Nanobody mutations against bis(5'-nucleosyl)-tetraphosphatase [asymmetrical]

Target sequence: MKEKSCGAVVYKIINDQRYYLVEKMNLGHTSIPKGHVEPTDKNDEDTARREIKEETSLNVTIDTGFKHHINYSPFPGINKDVYFFVAECKEDTIAHDDHDDEVKSCIWLPIKEAIDAVTFETDKKTLRKADEYLKNKNN

Starting nanobody, numbered sequentially: EVQLQASGGGLVQAGGSLRLSCAASRSISSRYAFGWYRQAPGKQRELVASISGGGSTYYPDSVKGRFAISRDNAENTVYLQMNSLKPEDTAVYYCNTYLDDGGNFWGQGTQVTVSS

Co-folded model of the target and the binder:
């Protein structure tokens, strides 16, 4: 059975510095915003935007020029694909999911601290690739 | 600290039923897939049911048709309904989840004993 999630490396610019959003999850790890595709999503970008809004309350601009793919099998009979875009947040609001769903808190961190904070190597790699993409794009 | 707590085990006669619960100390969501494993003395831990984030289920042949996994995200709980129990179903049952491509996160087990 194939499962699919979409999300994004969310960033904002404060005083000419790029900060990345990481999420402390209720199950104890730190991760990047993502979630399952739903039948009403029009495309992967729509999934990512919806999940970011649900998890962080942020409105973001998705940049589809970056798309990072991860594939794994969590249990026998399940195969999962995850796609990450990058997304810019231009809002000055504090990211937070005020429902106790799956996200405990959101934190904005510079690249080095964001990489150190996320729990799993695949998220660290995703952040590194996103940061390199954004540097080459002059963001 | 987050915990997965399995409960509902006990002693039951063959042919009986039990429902196991796996309660999370924090909210769960469709983001996570969940599994029930069991381990009998002298045997390797084996998967007996899984449910994907999208709700798709899997069962090995040994329990198919007798066991049913379900989830109630509002109650932060995953269930295993076990019917038509056999003595060979005797084991410690564990629930777990897979965290974001990083590996399994296990709960404490609950003993199920099926008498002949």
């Amino acid at each position: 059975m194939k499962e699919k999630s979409c999300g994004a490396v969310v960033y904002k610019i404060i005083n000419d510095q790029r900060y990345y959003l990481v999420e402390k999850m209720n199950l104890g790890h730190t991760s990047i915003p993502k979630g399952h595709v739903e039948p009403t999503d029009k495309n992967d970008e729509d999934t990512a935007r919806r999940e970011i809004k649900e998890e962080t309350s942020l409105n973001v601009t998705i940049d589809t020029g970056f798309k990072h793919h991860i594939n794994y099998s969590p249990f026998p009979g399940i195969n999962k694909d995850v796609y990450f875009f990058v997304a810019e947040c231009k809002e000055d609001t504090i990211a937070h999911d005020d429902h106790d769903d799956e996200v405990k808190s959101c934190i904005w961190l510079p690249i080095k601290e964001a990489i150190d904070a996320v729990t799993f190597e695949t998220d660290k790699k995703t952040l590194r690739k996103a940061d390199e993409y954004l540097k080459n794009k002059n963001n | 600290e987050v915990q997965l707590q399995a409960s509902g085990g006990g002693l039951v006669q063959a042919g009986g039923s039990l429902r196991l619960s796996c309660a999370a100390s924090r909210s769960i969501s469709s983001r996570y897939a969940f599994g029930w494993y069991r381990q009998a003395p002298g045997k390797q831990r084996e998967l007996v049911a899984s449910i994907s984030g999208g709700g798709s289920t899997y069962y090995p042949d040994s329990v198919k048709g007798r066991f049913a996994i379900s989830r109630d995200n509002a109650e932060n709980t995953v269930y295993l309904q076990m019917n038509s129990l056999k003595p060979e179903d005797t084991a410690v049952y564990y629930c777990n989840t897979y965290l974001d491509d990083g590996g399994n996160f296990w709960g404490q087990g609950t003993q199920v004993t099926v008498s002949s």

All structures and binding changes described here are computed predictions, not experimental observations.

Step 1. S27Y, G35F and N96I give much lower predicted affinity than the starting nanobody, the first reference. Originally, binder S27 hydrogen-bonds to the backbone of target D100 and D101, while binder G35 and N96 lie by target F75. Larger side chains may crowd these sites, but the variant cannot be placed reliably.

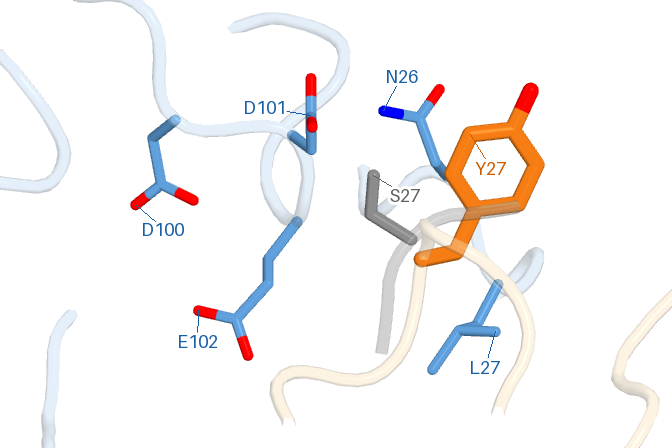
S27Y beside target D100 and D101, with the old side chain gray, the new one orange and target residues blue. Throughout, dashed lines are the polar contacts of just the one model drawn; only those that persist from model to model count as bonds in the text.

Step 2. With I28R, R31T and G35M, predicted affinity is far lower. No dependable pose emerges. In the reference, binder R31 forms salt bridges with target E23, E55 and E102. Short, neutral threonine cannot replace them, a likely cost, though the other mutations may contribute.

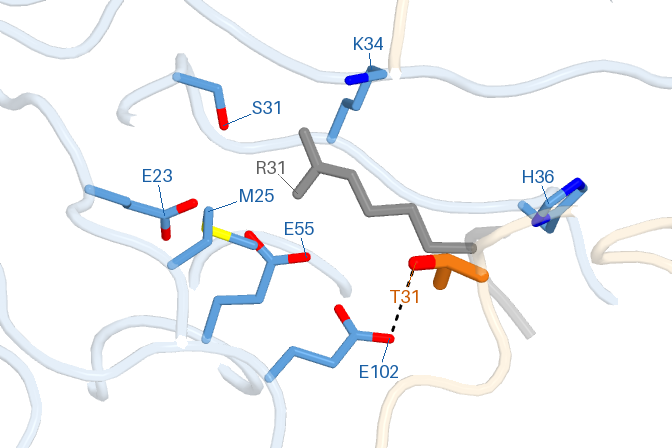
R31T among target E23, K34, E55 and E102.

Step 3. S50T, S52I and D101E lower predicted affinity. Binder T50 only grazes target F75, and binder I52 loses serine's hydrogen bond to target E3, as does the G54 backbone. Binder E101 still touches target T122 but no longer hydrogen-bonds to it. These polar losses plausibly add up.

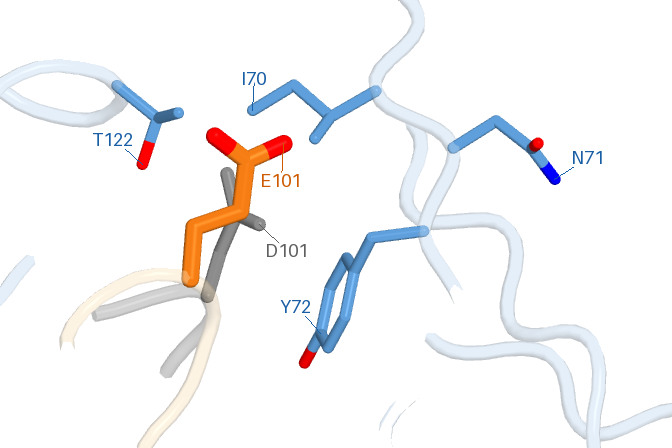
D101E near target Y72 and T122.

Step 4. Y32F, Y98T and L99F leave predicted affinity much lower. Binder Y32 and L99 normally rest on target L27 and H29, and binder Y98 on target Y72, P74 and F75. Losing the ring at 98 may cost packing, but the new pose is too uncertain to tell.

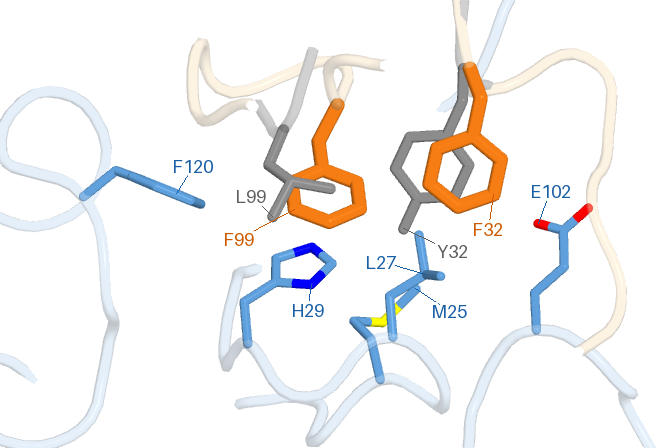
L99F and Y32F with target L27, H29 and F120.

Step 5. After S27P, G35N and S56G, predicted affinity is about the same, and the reference stays. The pose shifts: binder position 27 loses its hydrogen bonds and position 56 leaves target M1. New backbone hydrogen bonds from binder V2 and L99 to target L27 and Y72 may compensate.

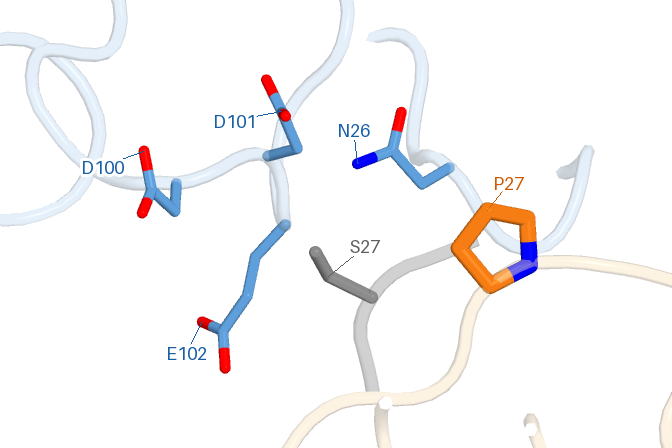
S27P near target N26, D100 and D101.

Step 6. Combining Y32W, A33F and D101E lowers predicted affinity sharply. Binder Y32 and A33 already sit against target L27 and F75, respectively, so larger rings might not fit. Without a reliable pose, this remains a guess.

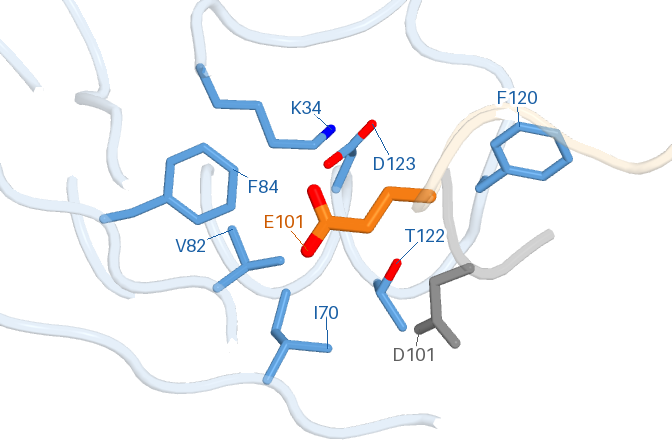
D101E near target K34, F120 and T122, with the variant overlaid on the earlier pose.

Step 7. For S50E with Y58R, predicted affinity is far lower. In the reference, binder S50 contacts target F75 and binder Y58 brushes target P76. Charges may suit this nonpolar loop poorly, although the variant's placement is unresolved.

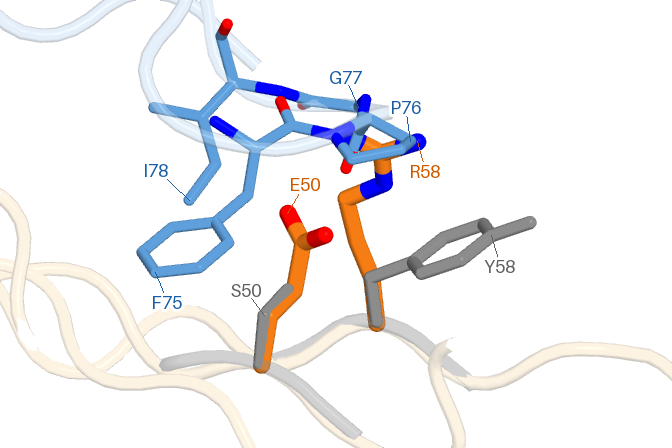
S50E and Y58R along target F75 to I78, with the variant overlaid on the earlier pose.

Step 8. R31Y, S50V and L99F yield much lower predicted affinity. The new contacts are uncertain, but as in step 2, the binder loses the arginine that pairs with the target's glutamates. The effects of the other two mutations cannot be separated from that loss.

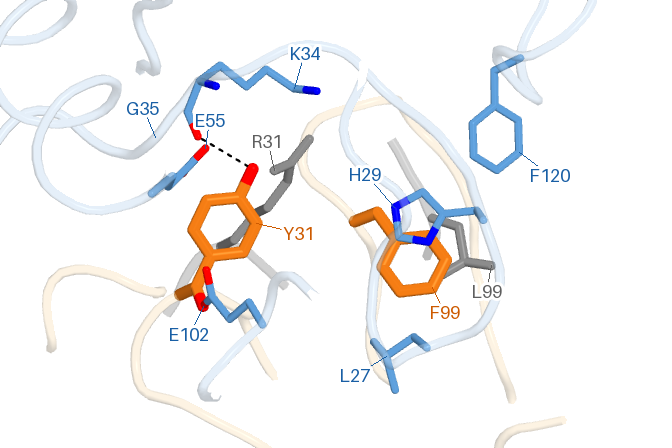
R31Y and L99F with target L27, H29, E55 and E102.

Step 9. R26S, G35S and Y98D leave predicted affinity essentially unchanged and are not kept. Binder S26 still touches target N26, and binder S35 settles against target F75. Binder D98 gains a hydrogen bond to target Y72 and a salt bridge to target K80. Losses elsewhere, including binder R31's bridge to target E102, may cancel these gains.

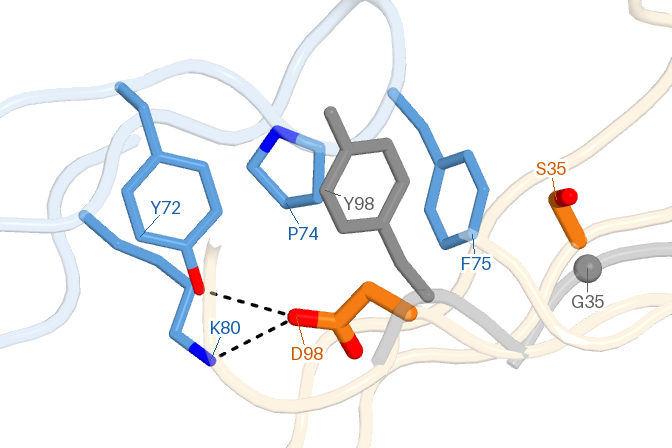
Y98D and G35S beside target Y72, F75 and K80.

Step 10. With A33D and D101M, predicted affinity is higher, and this variant becomes the reference. Binder D33 keeps the contact with target F75 and adds a salt bridge to target K80, despite the like charge of target E3 nearby. Binder M101 trades a hydrogen bond to target T122 for packing among target K34, I70, Y72, V82 and F84, a largely nonpolar group that should suit methionine. Either mutation could account for the gain.

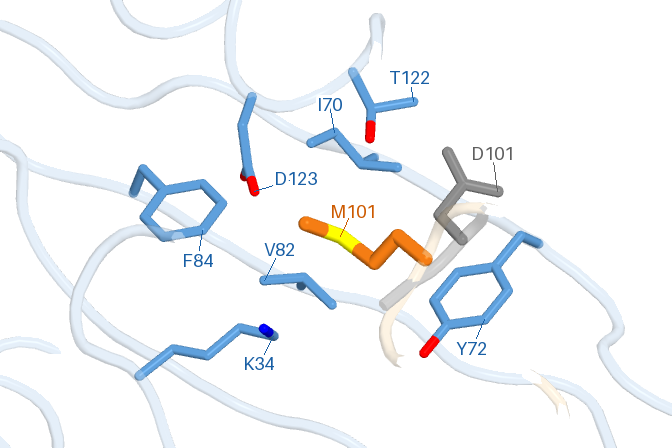
D101M among target I70, Y72, V82 and F84.

Step 11. D33I, G54L and L99Y make predicted affinity far lower. The nanobody relocates, putting its I33 on target I14 and Y19 and its L54 on target L109 and E113, while its Y99 has no stable partner. Losing the bridge to target K80 may help dislodge it.

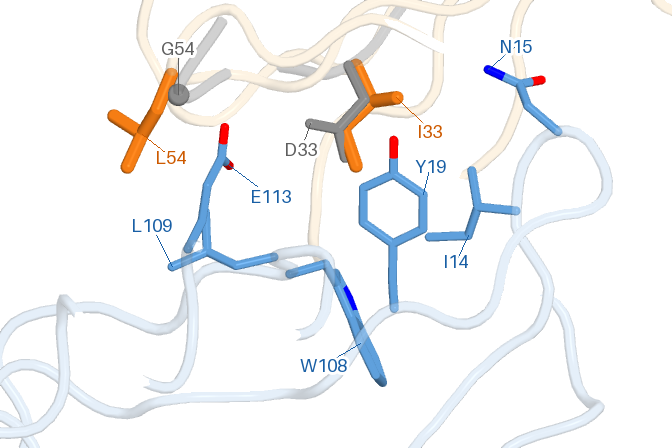
D33I and G54L near target I14, Y19, L109 and E113, with the old binder overlaid on the new pose.

Step 12. R31E, Y98S and G102A result in lower predicted affinity. Binder E31 hydrogen-bonds to target H36, but gives up arginine's salt bridges and faces target E51 and E102, suggesting repulsion. Binder S98 retains only target F75 as a partner. Closer contact between binder A102 and target F120 apparently does not make up the difference.

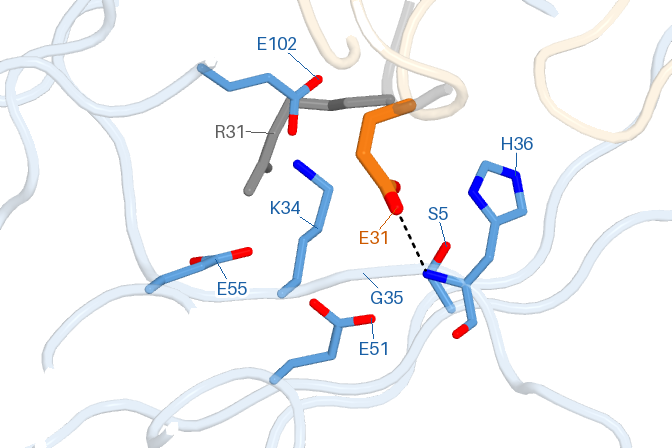
R31E among target H36, E51, E55 and E102.

Step 13. Under S29K, S30K and Y32M, predicted affinity is lower. Binder K29 exchanges a hydrogen bond to target E102 for a salt bridge to target D101, while binder K30 finds no lasting contact. Binder M32 keeps target L27 but loses target H29. Reduced packing may outweigh the new charge pair.

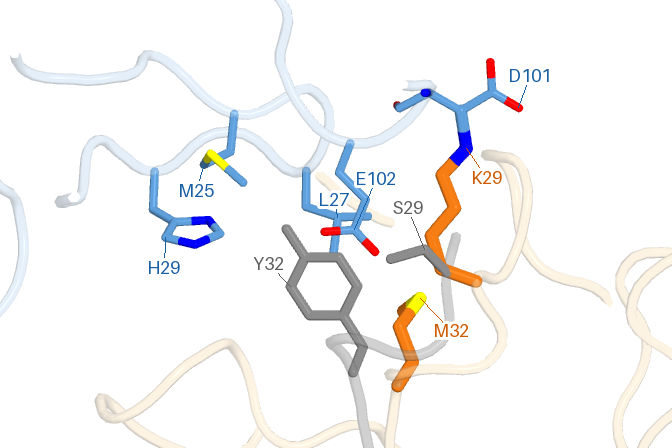
S29K and Y32M with target L27, H29, D101 and E102.

Step 14. D33I, G55V and G102S lower predicted affinity greatly. The pose changes, with binder I33 on target I14 and Y19, binder V55 skimming target E113, and binder S102 on target I94. D33I is common to this relocation and that of step 11, which suggests, without isolating it, that the aspartate anchors the reference.

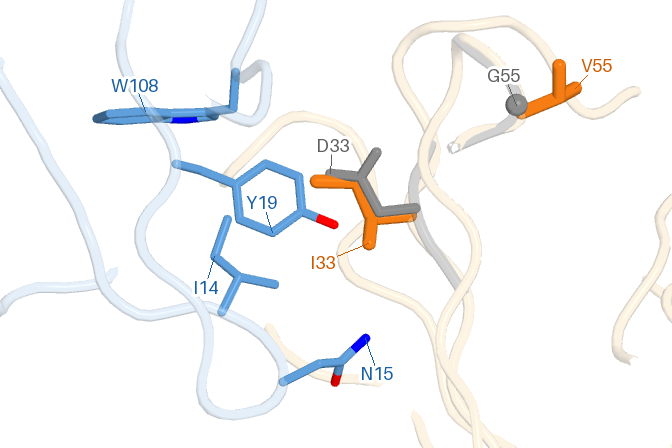
D33I and G55V near target I14, Y19 and W108, with the old binder overlaid on the new pose.

Step 15. S30R, L99F and G102F give much higher predicted affinity, and all are carried into the reference. Where serine only brushed target H36, binder R30 lies against it and hydrogen-bonds to the backbone of target V37. Binder F99 keeps target L27 and H29 and adds target M25 and E102, but leaves target F120. Binder F102 now covers target L27, H29 and F120, which glycine could not. The rings plausibly fill this patch together. L99F also appears in steps 4 and 8, so those losses probably depend on its companions or background.

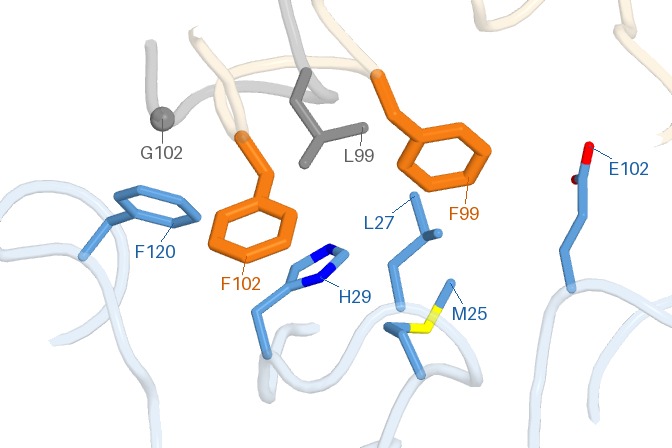
L99F and G102F with target M25, L27, H29 and F120, with the old binder overlaid on the new pose.

Step 16. With F99Y and D100F, predicted affinity is much lower. Binder Y99 hydrogen-bonds to target E102 but loses target M25. Binder F100 touches target K34 and Y72, yet cannot keep aspartate's salt bridge to that lysine. The missing charge is a likely cause, though the added hydroxyl may also disturb packing.

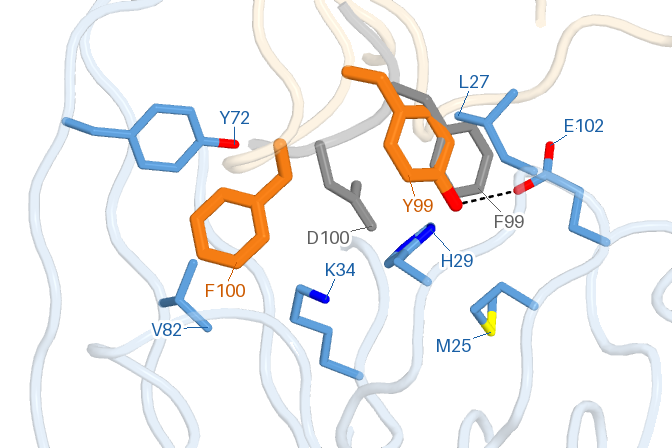
F99Y and D100F with target M25, K34, Y72 and E102.

The best design is that of step 15, carrying S30R, A33D, L99F, D101M and G102F. Its predicted affinity is far higher than at the start, and its interface is modelled with confidence.

Final sequence: EVQLQASGGGLVQAGGSLRLSCAASRSISRRYDFGWYRQAPGKQRELVASISGGGSTYYPDSVKGRFAISRDNAENTVYLQMNSLKPEDTAVYYCNTYFDMFGNFWGQGTQVTVSS

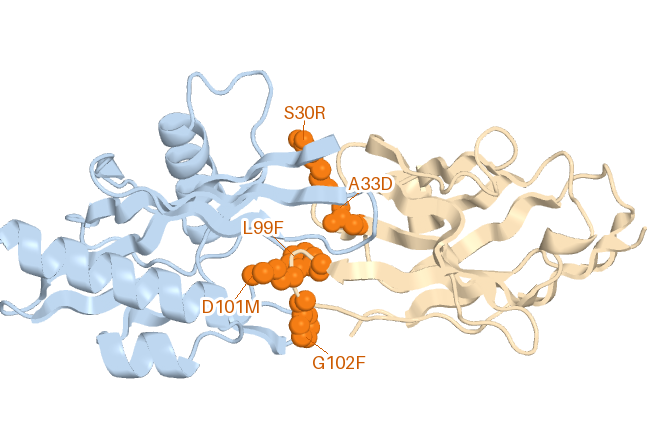
The final complex, with the target pale blue, the binder pale orange and the mutated side chains as orange spheres.

The predictions favor a binder that combines matched charges with nonpolar packing, mainly through CDR1 and CDR3. Binder R31 pairs with target E55 and E102, binder D33 with target K80, and binder D100 with target K34. Phenylalanines at binder 99 and 102 cover the patch around target L27 and H29, methionine at binder 101 ends up against target Y72 and F120, and arginine at binder 30 reaches target H36 and V37. In CDR2, small residues at 50, 52 and 54 preserve contacts with target F75 and E3.

The predictions disfavor removing or reversing the charges at binder 31, 33 and 100. Designs with bulky residues at binder 33 or 35, tyrosine at 99, or replacements for binder Y32 or S50 also fare poorly. Because every step combines mutations, each of these preferences is an inference.